# A helical minibinder on the sheet of ribosomal protein bS6

The starting design was an 85-residue minibinder that laid its fourth helix across the β-sheet of bS6, a protein of the bacterial small ribosomal subunit. Every structure and outcome here was computed by a prediction model, and nothing was measured.

Target sequence: MRTYEMMFVLRPDLEEEQVLETKERLQKIIADFGGEFINAADGWGKKRLAYAIDDYVEGIYSLWYFKGKPETVDELDRIIKISENFLRHIIIRQDEK

Starting binder: SKEERLERLMERFAEIAAVFYLDEQKAKVEAALNSGLSDREKVEKLREIAREVAEESEGEEIDIDKAFIARQLIKAMQDLVDVMQ

Backbone model:
């Protein structure tokens, strides 16, 4: 398993319960596909975007660290890409030099 | 072919770096790509550039857009390294 960093941006118009459900779904995917959630970085949250995305000028920013396999990353990418709750995301290998 | 994949990935890196607030990094990318350096040396230059952007995104006020771009550059560099093996 490798350590990954995931940055993602949720729509600002989601209710707090919807944000929590979305995050819980992502954590379940990590666990179901051979991974382990490590932590969420502090200090992120609702931020103004430099450029509007689909007419949104804000987003709910999160930065997560998790351990996983290639299939863990692939499923996260797949689910996020088809979900309308996400404005942006990127997953990178954390321990690349 | 491997050479075509490397070329496309290097062009992708250059496209990501071609944002208006990365003028210095954009110039460094173009210089590296137009150089006579080997592919390995070019990738090392791109790695340094990605690291530089990442470090700049962690200043006193976090620039969320630059932080996202830095990660896109890092991802593009990781794809390059994977192909070069």

At one end of helix 4, binder Ile64 and Asp65 met target Lys47, Ala50, Tyr61 and Arg88. In the middle, binder Phe68, Arg71, Ile74 and Lys75 covered a hydrophobic strip formed by target Met7, Ile90 and Ile92. At the other end, binder Gln78 and Asp82 held target Arg93. All swaps were in the binder, and each mutant was built from, and compared with, the best design so far.

## Helix 4 along the sheet

The first mutant combined Ile74 to Leu with Lys75 to Thr, at positions resting on target Ile92 and Ile90, respectively. It scored far below the start, and the model could not place it reliably. Threonine is short and a poor helix former, which may have mattered, but the two swaps were not separated.

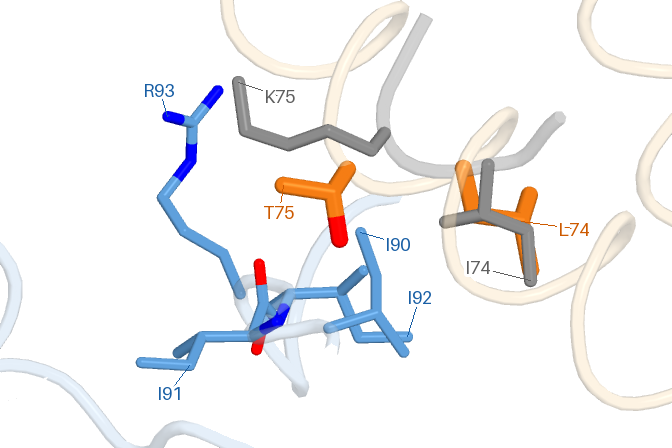
Ile74 to Leu and Lys75 to Thr on the earlier pose, with old side chains gray, new ones orange and target Ile90 through Arg93 blue. In every panel, a dashed line is a polar contact in that particular model; a bond that most other predictions lack is treated as absent in the text.

Next, Ile64 to Ala shortened a side chain lying against target Lys47 and Tyr61, while Val19 to Ser and Ala54 to Val changed residues with no stable target contact. Predicted binding improved, and all three were kept. Ala64 retained both partners, and binder Tyr21, Asp65 and Gln72 gained packing on target Ala50, Leu49 and Ile90, respectively. A smaller residue at 64 may have let the helix settle better.

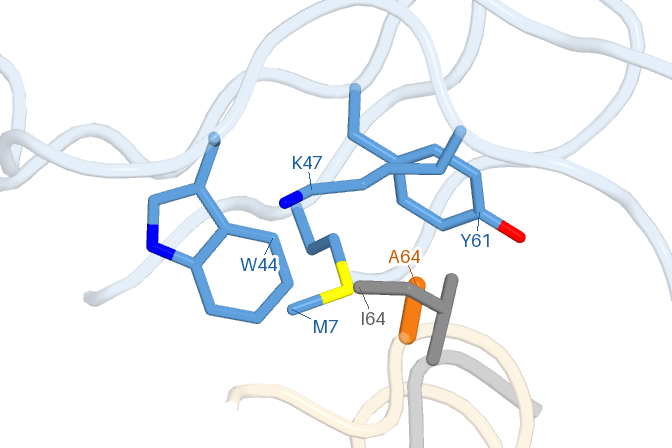
Ile64 to Ala beside target Trp44, Lys47 and Tyr61.

Gln72 to Arg, at a position touching target Ile90, came with Val53 to Ala, off the interface. This mutant was a better predicted binder and became the best design so far. Arg72 stayed on target Ile90, binder Glu58 gained target Trp44, and binder Phe20 eased off target Tyr51. Arginine's long stem may suit the edge of a hydrophobic patch, though either swap could be responsible.

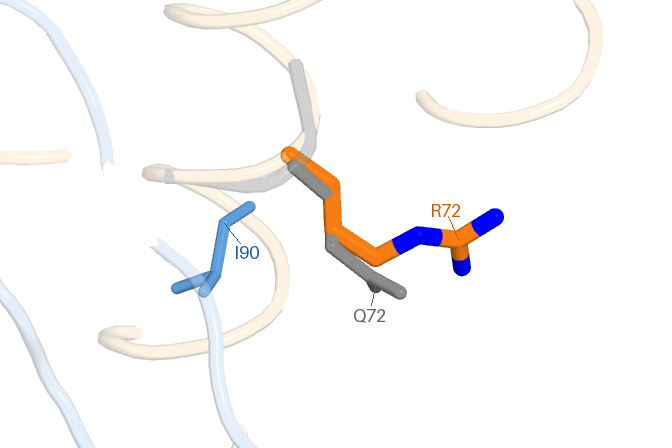
Gln72 to Arg beside target Ile90.

Arg47 to Lys altered a salt bridge partner of target Asp95, and Arg72 to Tyr put a ring over target Ile90. Predicted binding was greatly reduced. The binder shifted, and its new lysine traded the salt bridge for target Gln94 and the Arg93 backbone. Tyr72 still reached target Ile90, but binder loop contacts with target Gly43, Trp44 and Ala50 disappeared. The new contacts apparently did not repay the losses.

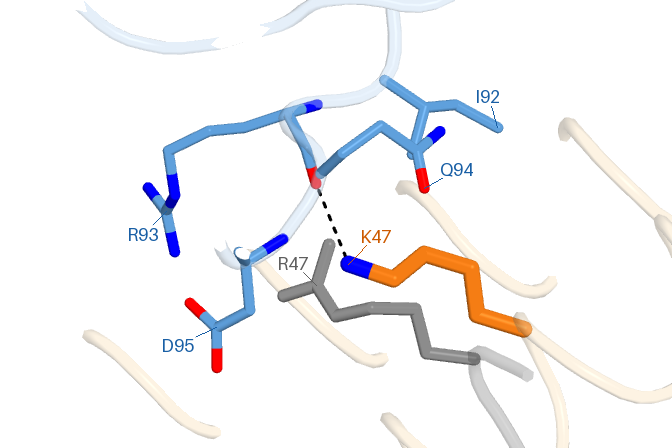
Arg47 to Lys near target Arg93, Gln94 and Asp95, with the old binder laid onto the new pose.

## The central strip and flanking loops

Tyr21 to Phe, Arg71 to Tyr and Gln78 to Tyr came together. Tyr21 had touched target Ala50 and Tyr51, and Gln78 had hydrogen-bonded to the target's Arg93 backbone. Arg71 had paired with target Glu5 while lying across Met7, Leu63, Ile90 and Ile92. The mutant was a much poorer predicted binder, with no dependable placement. Tyrosine cannot supply arginine's salt bridge, which is one plausible cause.

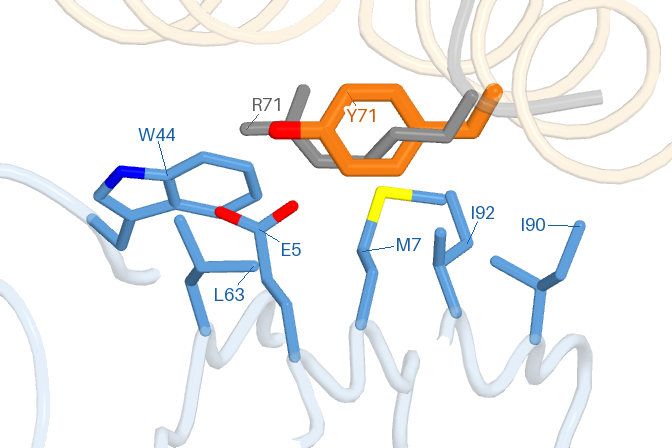
Arg71 to Tyr among target Glu5, Met7, Leu63, Ile90 and Ile92.

Glu58 to Ala trimmed a loop residue resting on target Trp44, alongside Ala32 to Val and Asp39 to Gly, both away from the target. This scored far below the best design so far. The pose moved, Ala58 made no lasting contact, and binder Ile62 left target Gly43 and Trp44. The loop may have lost support, or glycine may have loosened helix 3.

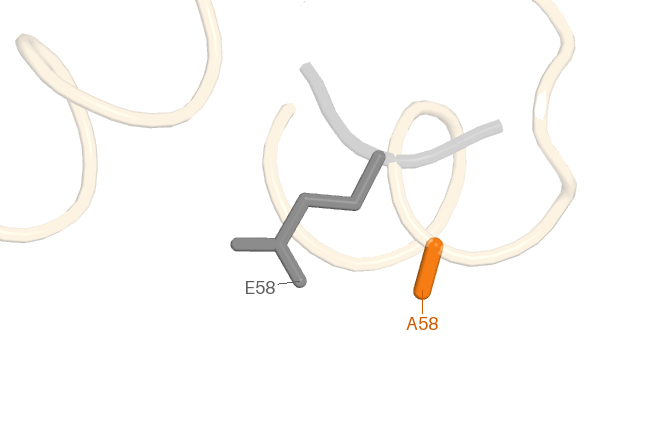
Glu58 to Ala, with the old binder laid onto the new pose and no target residue near enough to draw.

Another mutant carried Phe68 to His, Arg72 to His and Gln78 to Tyr. Phe68 had sat among target Met7, Arg88, His89 and Ile90, while the other two touched target Ile90 and Arg93. Predicted binding fell sharply, and no trustworthy complex emerged. Histidine is smaller and more polar than phenylalanine, so it probably covered the hydrophobic strip less well.

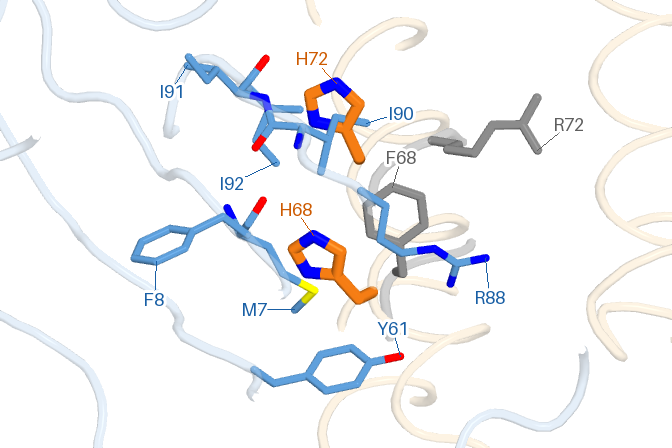
Phe68 to His and Arg72 to His on the earlier pose, near target Met7, Arg88 and Ile90.

Asp65 to Tyr replaced a residue hydrogen-bonded to the target's Ala50 backbone and Tyr61, and Ile74 to Met changed a contact with target Ile92. The mutant was predicted to bind far more weakly, and its position was uncertain. A bulky ring seems unlikely to reproduce aspartate's short-range hydrogen bonds, although methionine may have contributed.

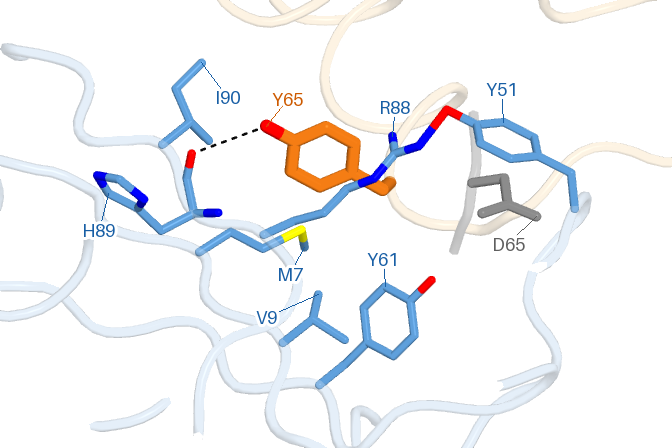
Binder Asp65 to Tyr near target Tyr51, Tyr61 and Arg88.

Phe20 to Tyr and Tyr21 to Phe changed the loop beside target Ala50 and Tyr51, while Ala64 to Leu enlarged the residue on target Lys47 and Tyr61. Predicted binding was reduced. Both rings lay against target Tyr51 and Leu64 added target Trp44, but binder Glu58 and Ala67 lost that tryptophan. Leucine may have gained its contact by displacing its neighbours.

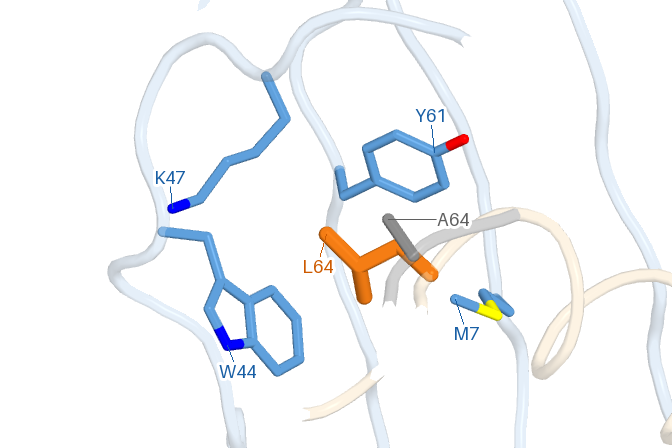
Ala64 to Leu beside target Trp44, Lys47 and Tyr61.

Asp65 to Gly removed the side chain bonded to target Ala50 and Tyr61, and Asp82 to Glu lengthened the salt bridge partner of target Arg93. The result was a far poorer predicted binder that the model could not dock convincingly. Glycine is the likelier cause, since it gives up those bonds and adds flexibility, whereas glutamate preserves the charge.

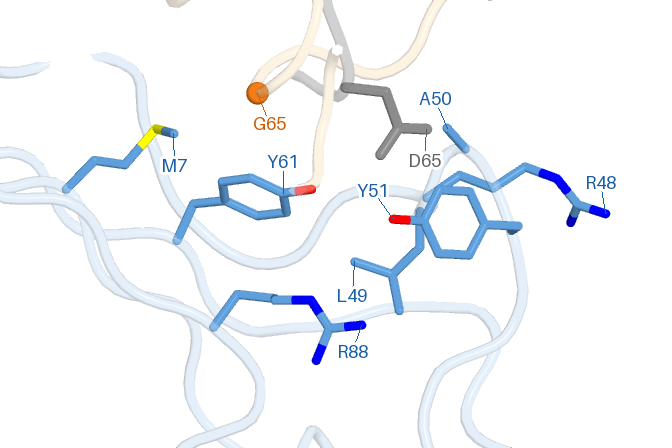
Asp65 to Gly near target Leu49, Ala50, Tyr61 and Arg88.

Ala67 to Met, Phe68 to Tyr and Gln78 to Tyr enlarged the residues facing target Trp44, the Met7 and Ile90 patch, and Arg93, respectively. The mutant scored far below the best design so far and had no well-defined binding mode. Crowding under the helix is a reasonable guess, but there were no reliable contacts to check it against.

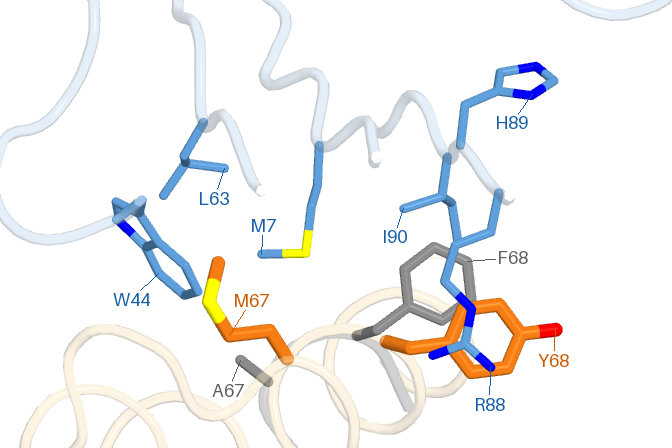
Ala67 to Met and Phe68 to Tyr on the earlier pose, near target Met7, Trp44 and Ile90.

Tyr21 to Leu, Ile62 to Val and Ala67 to Leu followed. Tyr21 had leaned on target Ala50 and Tyr51, Ile62 on target Gly43 and Trp44, and Ala67 on that same tryptophan. Predicted binding dropped steeply. In a shifted pose, Leu67 kept target Trp44, but Leu21 and Val62 lost their hold. Smaller loop residues may have fallen short, or the larger Leu67 may have pushed the binder aside.

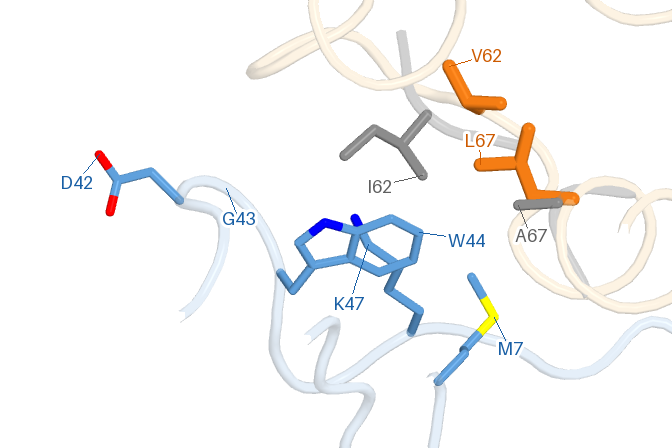
Ile62 to Val and Ala67 to Leu near target Gly43, Trp44 and Lys47.

Tyr21 to Phe, beside target Ala50 and Tyr51, was then paired with Phe68 to Met, over target Met7 and Ile90. This mutant was predicted to bind much more weakly and found no clear pose. Phe21 had kept its contacts in an earlier mutant, so suspicion falls on position 68, where a flexible chain may be no substitute for a flat ring.

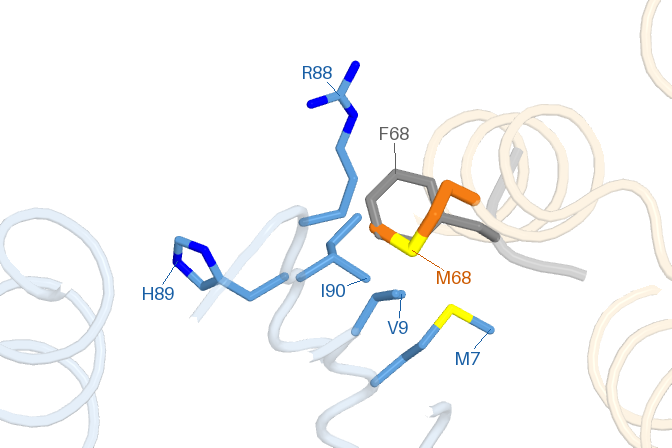
Phe68 to Met among target Met7, Arg88, His89 and Ile90.

Ala64 to Ile restored the original residue against target Lys47 and Tyr61, together with Ile49 to Thr, off the interface. Predicted binding was much reduced. Ile64 added target Trp44, but binder Asp65 lost its hydrogen bond to target Tyr61. That fits a preference for a small residue at 64, though threonine could also have disturbed the binder's own packing.

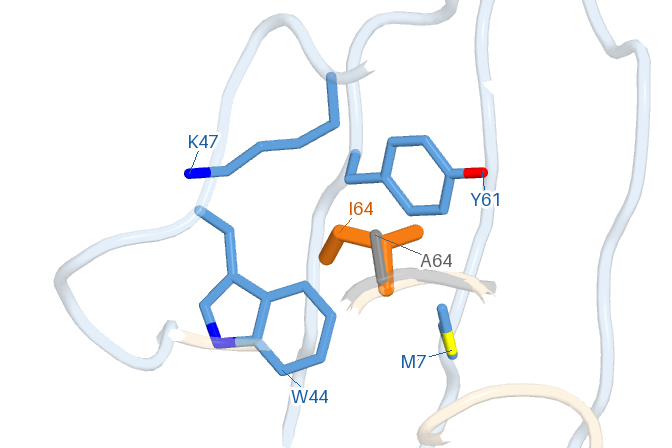
Ala64 to Ile beside target Trp44, Lys47 and Tyr61.

## The Arg93 edge and the binder's body

Phe20 to Tyr, Ile74 to Leu and Gln78 to Tyr changed residues that grazed target Tyr51, rested on target Ile92 and bonded to the target's Arg93 backbone, respectively. The mutant was a poorer predicted binder. Tyr20 made no stable contact and Leu74 kept its partner, while Tyr78 exchanged the original hydrogen bond for bonds to target Asp95. Extra hydrogen bonds evidently did not guarantee a gain. Because this complex held together, Leu74 or Tyr78 alone probably did not explain the earlier lost poses.

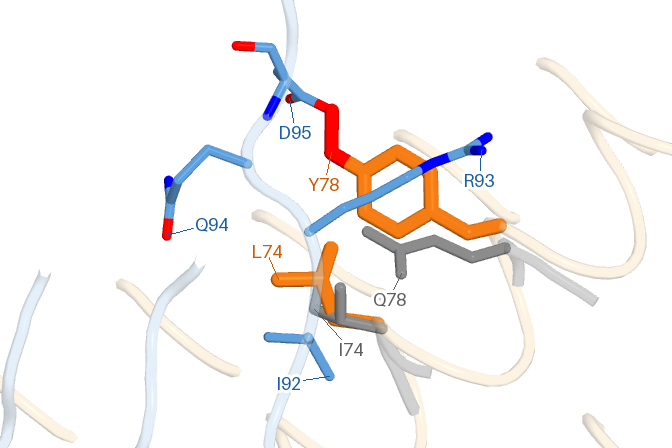
Gln78 to Tyr and Ile74 to Leu near target Ile92, Arg93 and Asp95.

Leu22 to Ser, Ala32 to Val and Ala70 to Ile all involved residues without a lasting target contact. The mutant was predicted to bind more tightly, and all three swaps were carried forward. The new residues did not engage the target either, but the binder shifted. Its Arg47 gained a hydrogen bond and packing with target Gln94, while some loop packing on target Gly43, Trp44 and Ala50 was lost. Internal repacking may have repositioned the helices, but the contacts do not explain the gain. Val32 had also appeared in a much poorer mutant, a reminder that grouped swaps are hard to judge singly.

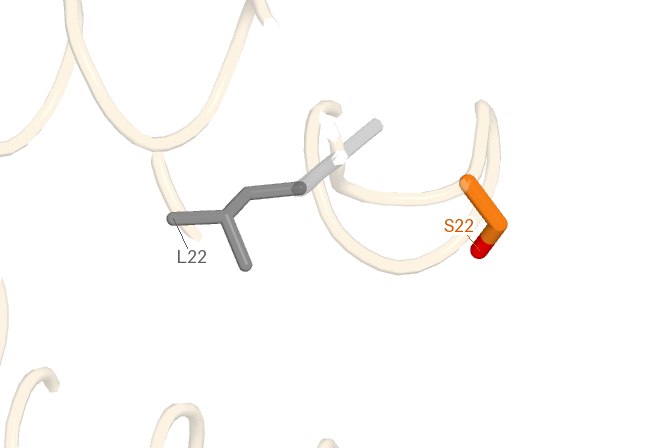
Leu22 to Ser, with the old binder laid onto the new pose and no target residue within drawing range.

## Polar contacts along helix 4

Ala64 to Val, Asp65 to Leu and Gln78 to Glu were made on this new background. Ala64 had touched target Trp44, Lys47 and Tyr61, Asp65 had formed a salt bridge with target Arg88, and Gln78 had held the target's Arg93 backbone. The mutant scored far lower and could not be positioned with confidence. Leucine cannot form a salt bridge and glutamate lacks glutamine's hydrogen bond donor, so several losses may have combined.

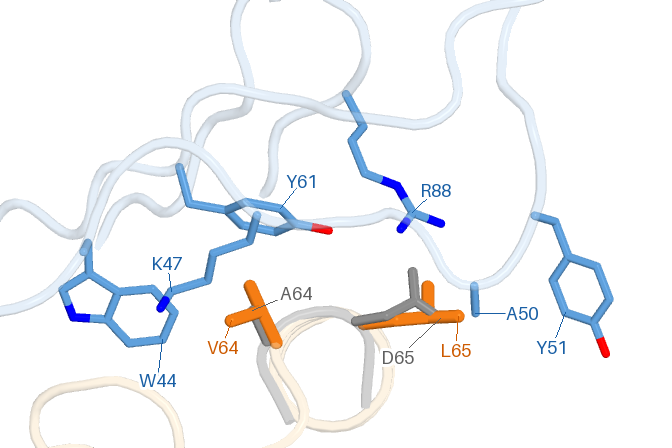
Ala64 to Val and Asp65 to Leu on the earlier pose, near target Trp44, Ala50, Tyr61 and Arg88.

Arg71 to Glu and Asp82 to Pro replaced the salt bridge partners of target Glu5 and Arg93. Predicted binding was greatly reduced, with no credible pose. The likely reasons are an acid facing target Glu5 and the loss of both charge pairs, perhaps with proline distorting the end of the helix.

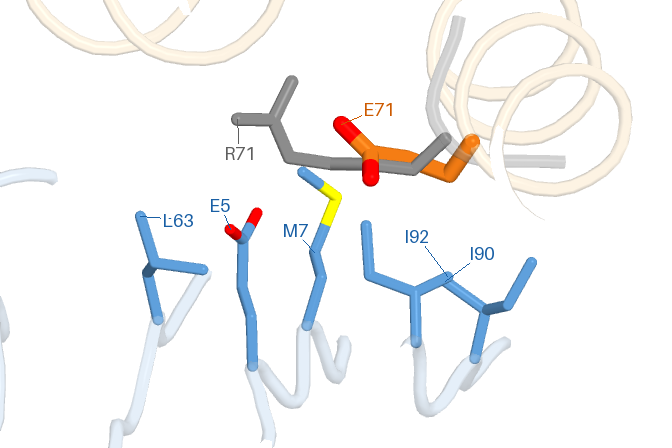
Arg71 to Glu near target Glu5, Met7 and Ile90.

Arg40 to Lys changed a residue paired with target Glu96 and close to target Arg93, while Gln78 to Lys changed the one bonded to that arginine's backbone. This mutant was predicted to bind more weakly. Lys40 made no steady contact, and Lys78 lay on target Ile92 without the backbone bond, bringing its positive charge near target Arg93. Lost polar contacts and repulsion could both have contributed.

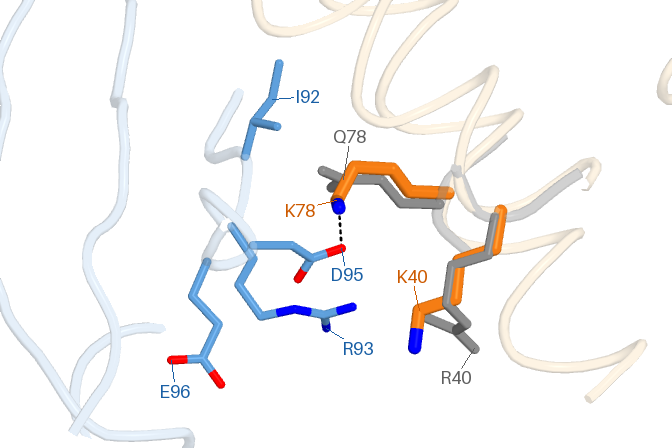
Gln78 to Lys and Arg40 to Lys near target Ile92, Arg93 and Glu96.

## The whole interface

The best design overall was a far better predicted binder than the start. It carried Val19 to Ser, Leu22 to Ser, Ala32 to Val, Val53 to Ala, Ala54 to Val, Ile64 to Ala, Ala70 to Ile and Gln72 to Arg.

Final binder: SKEERLERLMERFAEIAASFYSDEQKAKVEAVLNSGLSDREKVEKLREIAREAVEESEGEEIDADKAFIIRRLIKAMQDLVDVMQ

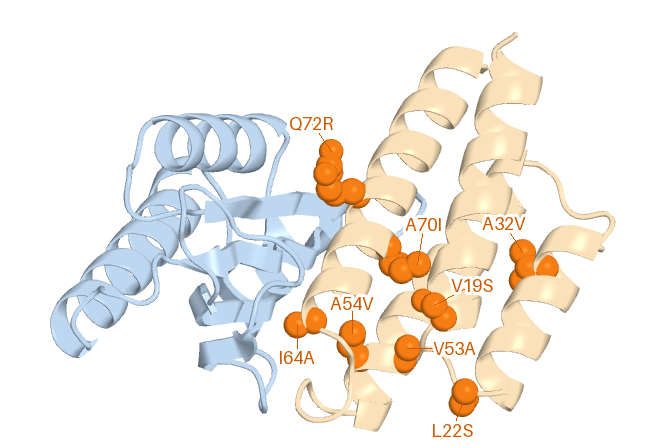
The final complex, with the target pale blue, the binder pale orange and side chains that differ from the start as orange spheres.

The predictions favored a helix that covered target Met7, Ile90 and Ile92 with binder Phe68, Ile74 and the long stems of Arg71, Arg72 and Lys75. Matched polar groups surrounded that patch: binder Asp65 with target Arg88, binder Arg71 with target Glu5, and binder Gln78 and Asp82 with target Arg93. A small residue at binder position 64 appeared to suit the surface by target Lys47 and Tyr61. Helix 3 widened the interface, placing binder Val54 on target Trp44 and Leu63, and binder Arg47 and Arg51 on target Gln94.

Since every mutant combined swaps, these preferences remain inferences. Within that limit, the predictions favored keeping phenylalanine at binder position 68, aspartate at 65, arginine at 71 and glutamine at 78, while avoiding bulk at 64 and 67, an acid opposite target Glu5, and glycine or proline in the binding helices.